# A nanobody against a Lactobacillus BRCT domain

Our surface was a patch on a BRCT domain-containing protein from Lactobacillus, where two helical stretches flanked a loop and a short strand, mixing exposed hydrocarbon with charged side chains. Covering it was a 112-residue nanobody.

Target sequence: MRRKDILKNLSFCITGKTFEKTQAEMAEVVISYGGKVRQNVSPNTDYLIRGIQVAKNIKGGLSESEKRAIRYEVPVMKYEELLDEIKNDKGKRLRELAKMRRKSNI

Starting nanobody: EVQLVESGGGLVQAGGSLRLSCVASGITLIRRFMAWYRQPPGNERDWVATIYRQNTLNADSVKGRFTVSRDNAKNTLYLQMNSLEPEDTATYYCWDETRQIWGQGTLVTVSS

Computed backbone of the complex, before any changes:
């Protein structure tokens, strides 16, 4: 499987940053695997990627991106979990879960 | 407040069966990607199965042996585990993919 086939046809939104990477750097990694990155979570977003340093001061806990993910039934994962999905099974689970969501006409 | 509470774990002989339950409050399970993960002793959590609306997906290691299902009236997620093997020994967790919330886990021990 080619590197650019792994996240092909998947749409992502990114919030926060990791200790090592900015949002822009995480977006570059997603794009390098064939994924698309959007600015805001929408009904067409397949995954919201969350950094470990999301912490805008949001009392009671959820960022605007996370609230939109709940509203549009978008799964959320940490950036490191995305990398594990790519490493362990070449993103197969991610592609299958995205198909499940799209078939449900969210 | 969202809560997930797993139950149904225990000691079972190899070849046996168990059904795990995860009772949810504060969310409507049909609208969520809900998953079972397991954490074998001394290891990281591994994905087992996912359900979203009427569709399911299982990890290859449990295909044909485990079935995930949901009772919407009881807001309860189930994992039916058949043909259990010692390698299935783990703490099993219910997980909401969108809220990123774990339950407390329920221990399954499969003896040979």

Every structure and every effect on binding described here was predicted by computation, and none was measured. Numbering ran sequentially along each chain, without an antibody scheme. A script chose the replacements, and each mutant was built on the running best and compared with it.

## Around the target's loop and helices

We began with Y52H and T98I. The nanobody's Y52, in CDR2, hydrogen-bonded to target E73 and lay against M100, R101 and S104. In CDR3, T98 touched target A69 and I70 and hydrogen-bonded to the backbone of V74. The mutant ranked better and became the running best. Histidine kept the bond to E73, while isoleucine settled against I70 and V76. A greasier side chain plausibly suited that nonpolar patch, though either replacement could have been responsible.

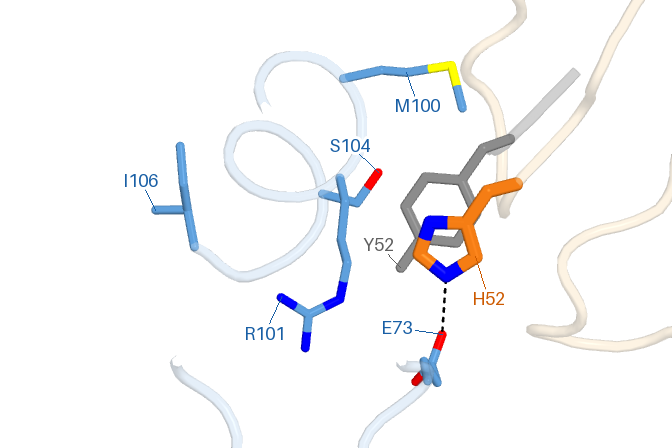
Y52H, with the old side chain in gray, the new one in orange, and target residues including E73, M100, R101 and S104 in blue. Only one of the repeated predictions is pictured each time, with dashes for its possible hydrogen bonds; the description keeps to bonds found in a majority of the models.

Next came L57A and E97D. The binder's L57 rested on target E96 and L97, and its E97 formed a salt bridge with R93. The ranking hardly moved. Alanine reached only E96, and aspartate traded the bridge for contact with V76, including a hydrogen bond to its backbone. Those gains and losses may have balanced.

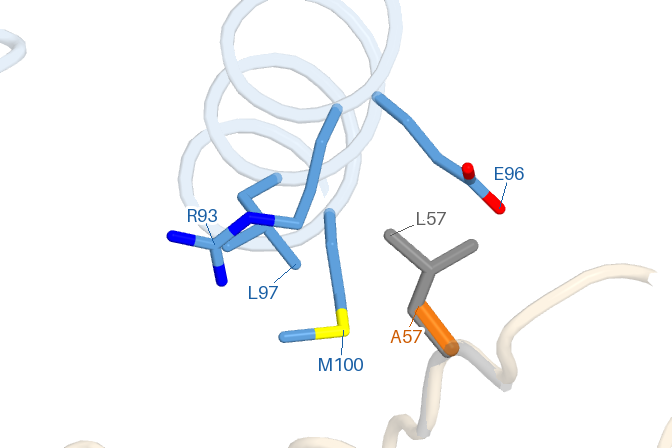
L57A beside target R93, E96, L97 and M100.

T50F and H52N changed the binder's threonine against target L97 and its histidine bonded to E73. This mutant scored far below the running best, and no reliable binding arrangement emerged. The ring may have been too bulky for position 50, but there were no contacts to check that against.

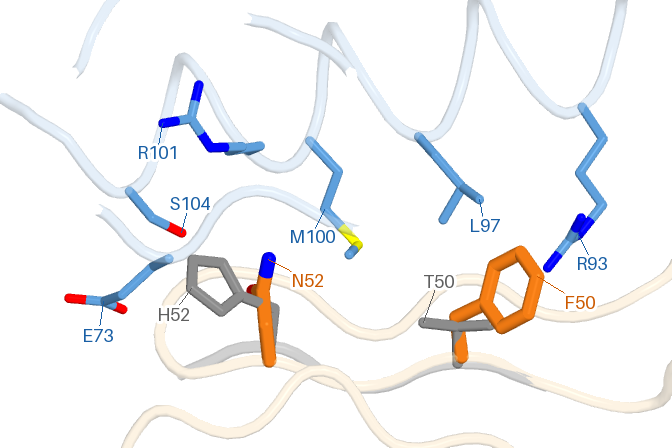
H52N and T50F laid onto the earlier design's pose, near target E73, L97 and M100.

F33Y came paired with L57Y. In CDR1, F33 lay among target E73, P75, M100 and R101, while L57 covered E96 and L97. The pair ranked worse. Y33 hydrogen-bonded to R101 and Y57 kept the leucine's partners, but the binder's H52 lost its bond to E73. The larger side chains may have nudged CDR2 out of place.

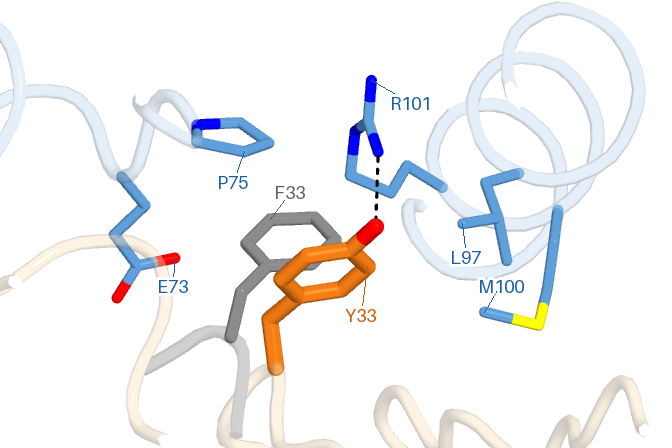
F33Y among target E73, P75, M100 and R101.

Another mutant combined F33Y, at that same site, with E97L, which replaced the acid bridging to target R93. It ranked far worse. Y33 bonded to the backbone of target L97, and the new leucine touched P75 and made a backbone hydrogen bond with V76. Removing the negative charge facing R93 was a plausible cost, since aspartate had been tolerated even without the bridge.

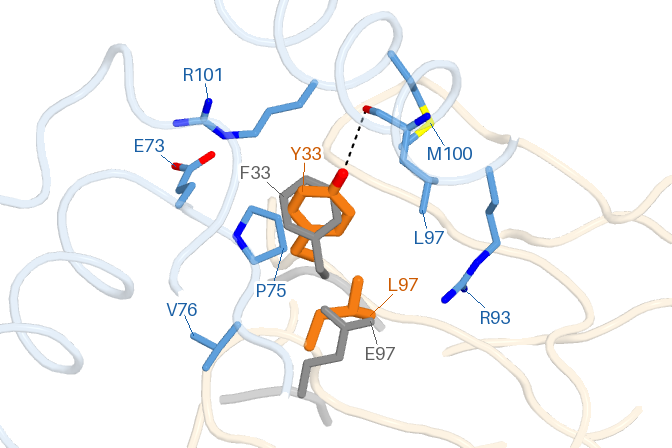
F33Y and E97L with target P75, V76, R93 and L97.

With T50V and I98L, we altered the binder's contact with target L97 and its isoleucine against I70 and V76. The result scored below the running best. Valine still met L97, but leucine reached only I70. Either the missing hydroxyl or the shifted branch could have spoiled the fit.

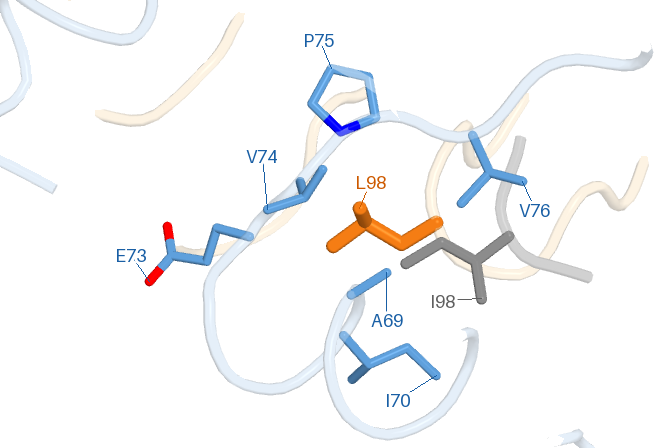
I98L near target A69, I70 and V76.

## The target's strand and the neighboring helices

Q100R stood alone, replacing a CDR3 glutamine that leaned on target K78. It scored above the running best and took its place. Despite lying near the target's positive R50 and K78, the arginine formed a salt bridge with E81, lay along V76 and hydrogen-bonded to its backbone. The binder's E97 also gained a backbone bond with V76, and I98 reached E73 and V74. CDR3 as a whole seemed better seated.

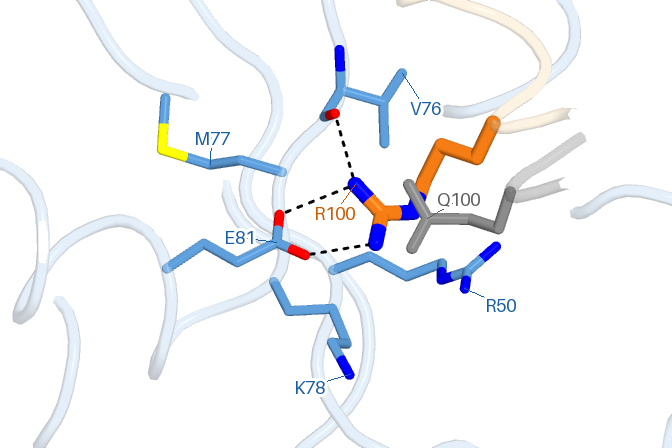
Q100R with target R50, V76, K78 and E81.

Then we saw R53P with R99Y. The binder's R53 bridged to target E73 and touched S104, and R99 lay against I70. This pair ranked far worse. Proline retained only S104, while tyrosine touched I58 and I70. Proline offered no charge to E73 and restricted the backbone, either of which might have hurt, though the tyrosine could have contributed.

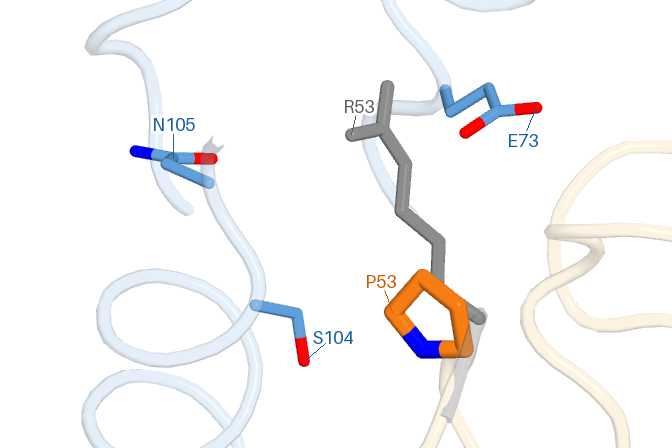
R53P near target E73, S104 and N105.

R53K and R100M replaced the binder's arginines that bridged to target E73 and E81, respectively. The mutant fell below the running best in score. Lysine stayed on S104 and hydrogen-bonded to N105, and methionine lay on V76 and K78. Both bridges were gone, so keeping a positive charge at position 53 had not been enough to hold E73. Which change mattered remained open.

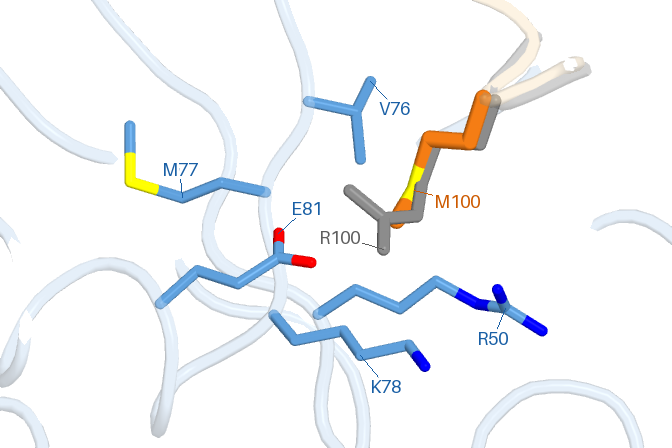
R100M with target V76, K78 and E81.

## CDR1 and the helical face

I30L and R32T sat at the margin of the interface, where the binder's I30 had no lasting target contact and R32 only grazed I70. The mutant ranked better, and both replacements were carried forward. Neither new residue touched the target consistently, so the contacts did not explain the gain. An effect on the shape of CDR1 was one possibility.

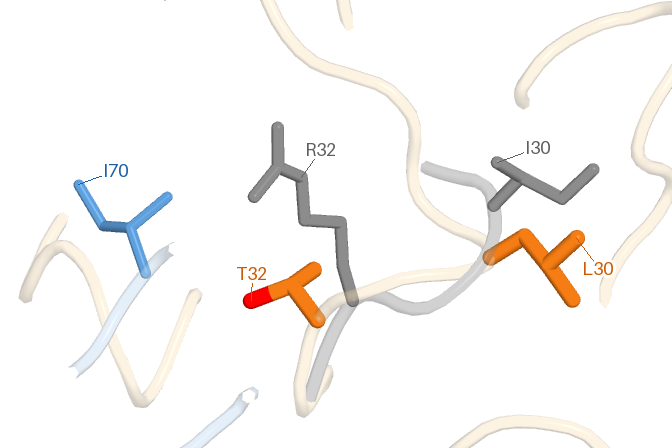
R32T and I30L, shown with target I70.

In L57Q with R99S, the binder's leucine on target E96 and L97 and its arginine on I70 gave way to polar, uncharged residues. The score dropped far below that of the running best. Glutamine shifted to target M100, and serine found no stable partner. Since alanine had been tolerated at position 57, lost leucine packing alone seemed an unlikely explanation, and uncovering I70 may have mattered.

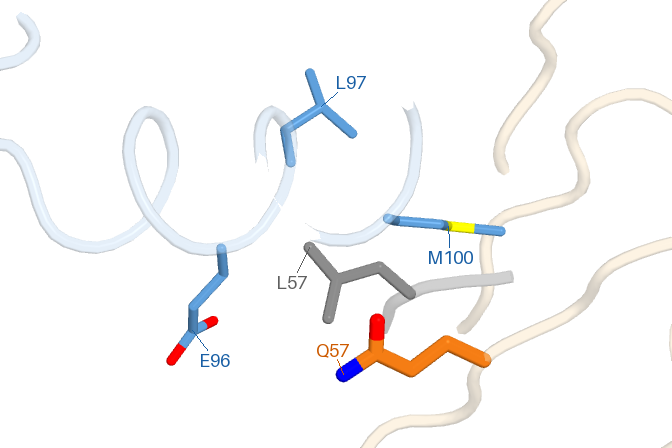
L57Q beside target E96, L97 and M100.

F33K and L57M changed the binder's ring against target P75, M100 and R101, along with the leucine on E96 and L97. This one ranked far worse, with no trustworthy model of the complex. Lysine would have brought a positive charge onto a greasy patch beside R101, a likely problem, although methionine's part was unknown.

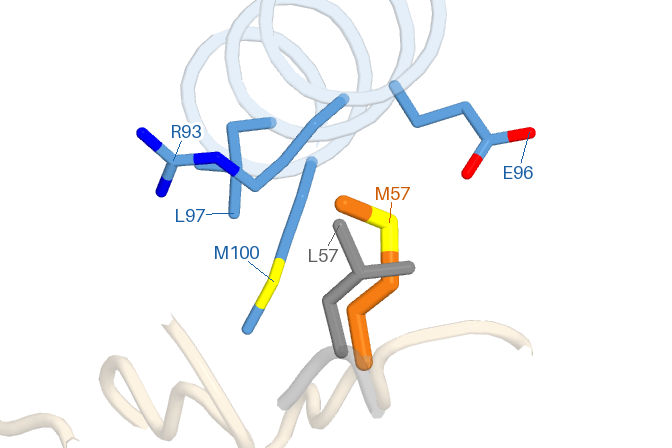
L57M with target R93, E96, L97 and M100.

## Charged side chains at the rim

R31Y replaced a CDR1 arginine that lay against target E73 and formed a salt bridge with it. The mutant scored about level with the running best, which stayed in place. Tyrosine only brushed E73. That bridge appeared dispensable, perhaps because the binder's H52 and R53 also engaged the same acid.

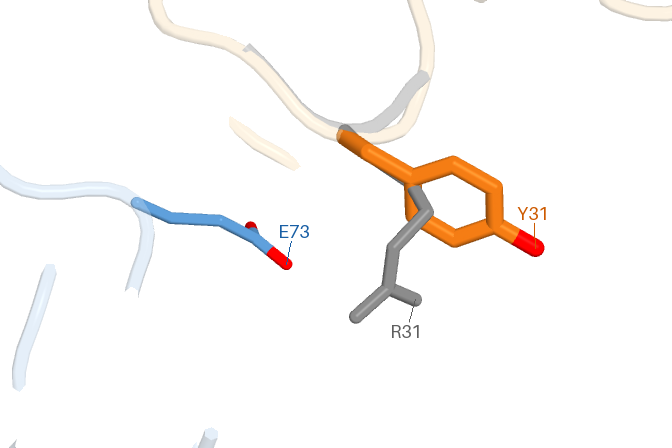
R31Y beside target E73.

R100L replaced the binder's arginine that touched target V76 and K78, bonded to the V76 backbone and bridged to E81. It ranked neither better nor worse to any real degree, and arginine was retained. Leucine lay against target R50 and V76. Nonpolar packing and relief from like charges may have offset the lost polar bonds. The E81 bridge thus looked optional, which cast more suspicion on R53K in the earlier pair.

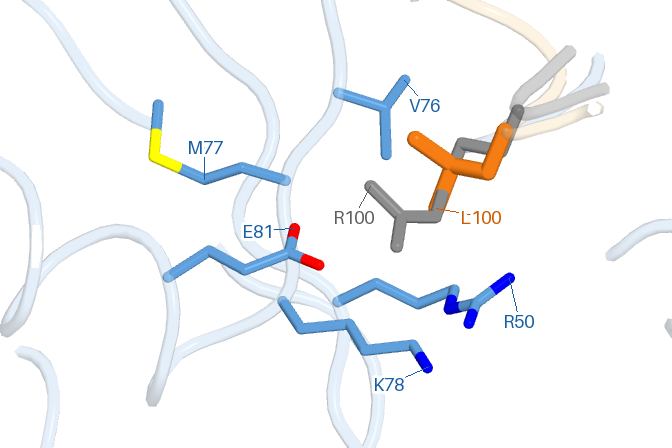
R100L with target R50, V76, K78 and E81.

## The patch between the target's proline and helix

F33I and T50N changed the binder's phenylalanine on target P75, M100 and R101 and its threonine on L97. The score was essentially unchanged. Isoleucine kept P75 and R101, while asparagine stayed on L97 and added a hydrogen bond to R93. An aromatic ring was apparently not essential at position 33, at least in this pairing.

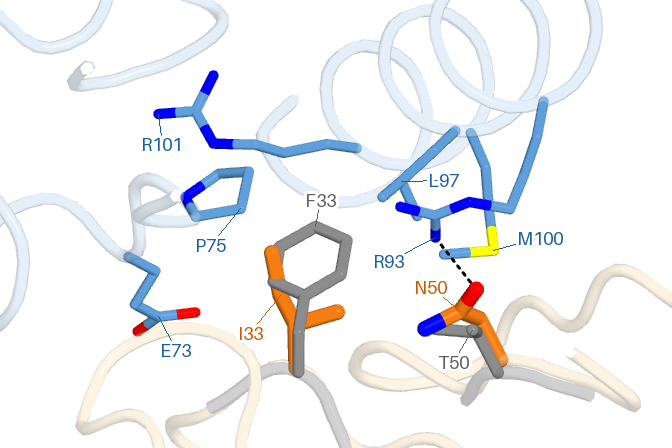
F33I and T50N among target P75, R93, L97 and R101.

F33Y by itself added a hydroxyl to the binder's ring against target P75, M100 and R101. It ranked alongside the running best without displacing it. Tyrosine kept the same partners. This suggested that L57Y and E97L had driven the earlier setbacks, though those mutants were built on an older running best.

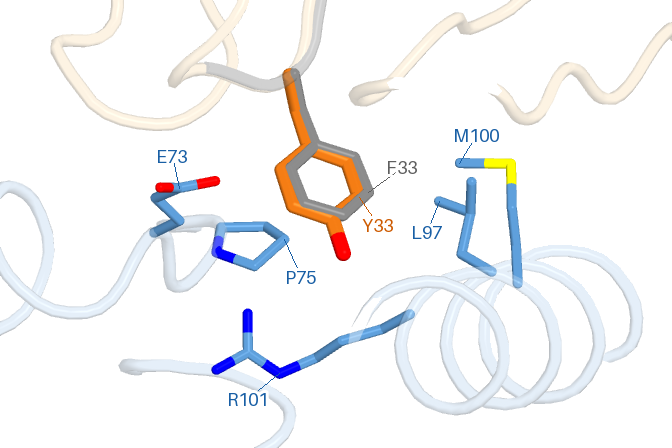
F33Y with target P75, M100 and R101.

## What the target wanted

The overall best carried I30L, R32T, Y52H, T98I and Q100R. It ranked far better than the starting nanobody, and its interface was predicted with confidence.

Final nanobody: EVQLVESGGGLVQAGGSLRLSCVASGITLLRTFMAWYRQPPGNERDWVATIHRQNTLNADSVKGRFTVSRDNAKNTLYLQMNSLEPEDTATYYCWDEIRRIWGQGTLVTVSS

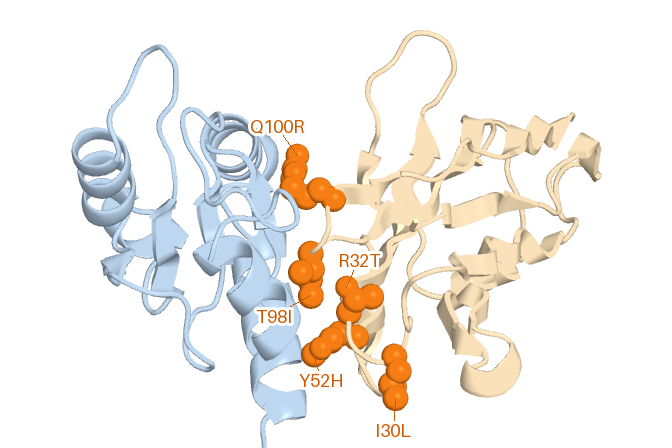
The final complex, with the target in pale blue, the binder in pale orange and the side chains that differ from the start as orange spheres.

The predictions favored nonpolar cover for the target's exposed hydrocarbon: a hydrophobic or aromatic side chain at binder position 33 over P75 and R101, isoleucine at 98 against A69 and I70, and leucine at 57 on L97, with alanine tolerated. At position 50, a small polar residue suited that same target leucine.

Around those contacts, the models favored the binder's H52 and R53 facing target E73, an acid at 97 near R93, and R99 along I70. At binder position 100, arginine or leucine could lie against target V76. The salt bridges from positions 31 and 100 were replaceable, and L30 with T32 helped without lasting contact.

The changes to avoid were less certain, because they all came in pairs. Still, the predictions argued against lysine at binder position 33, a bulky ring at 50 or 57, leucine in place of the acid at 97, and giving up the arginines at 53 and 99.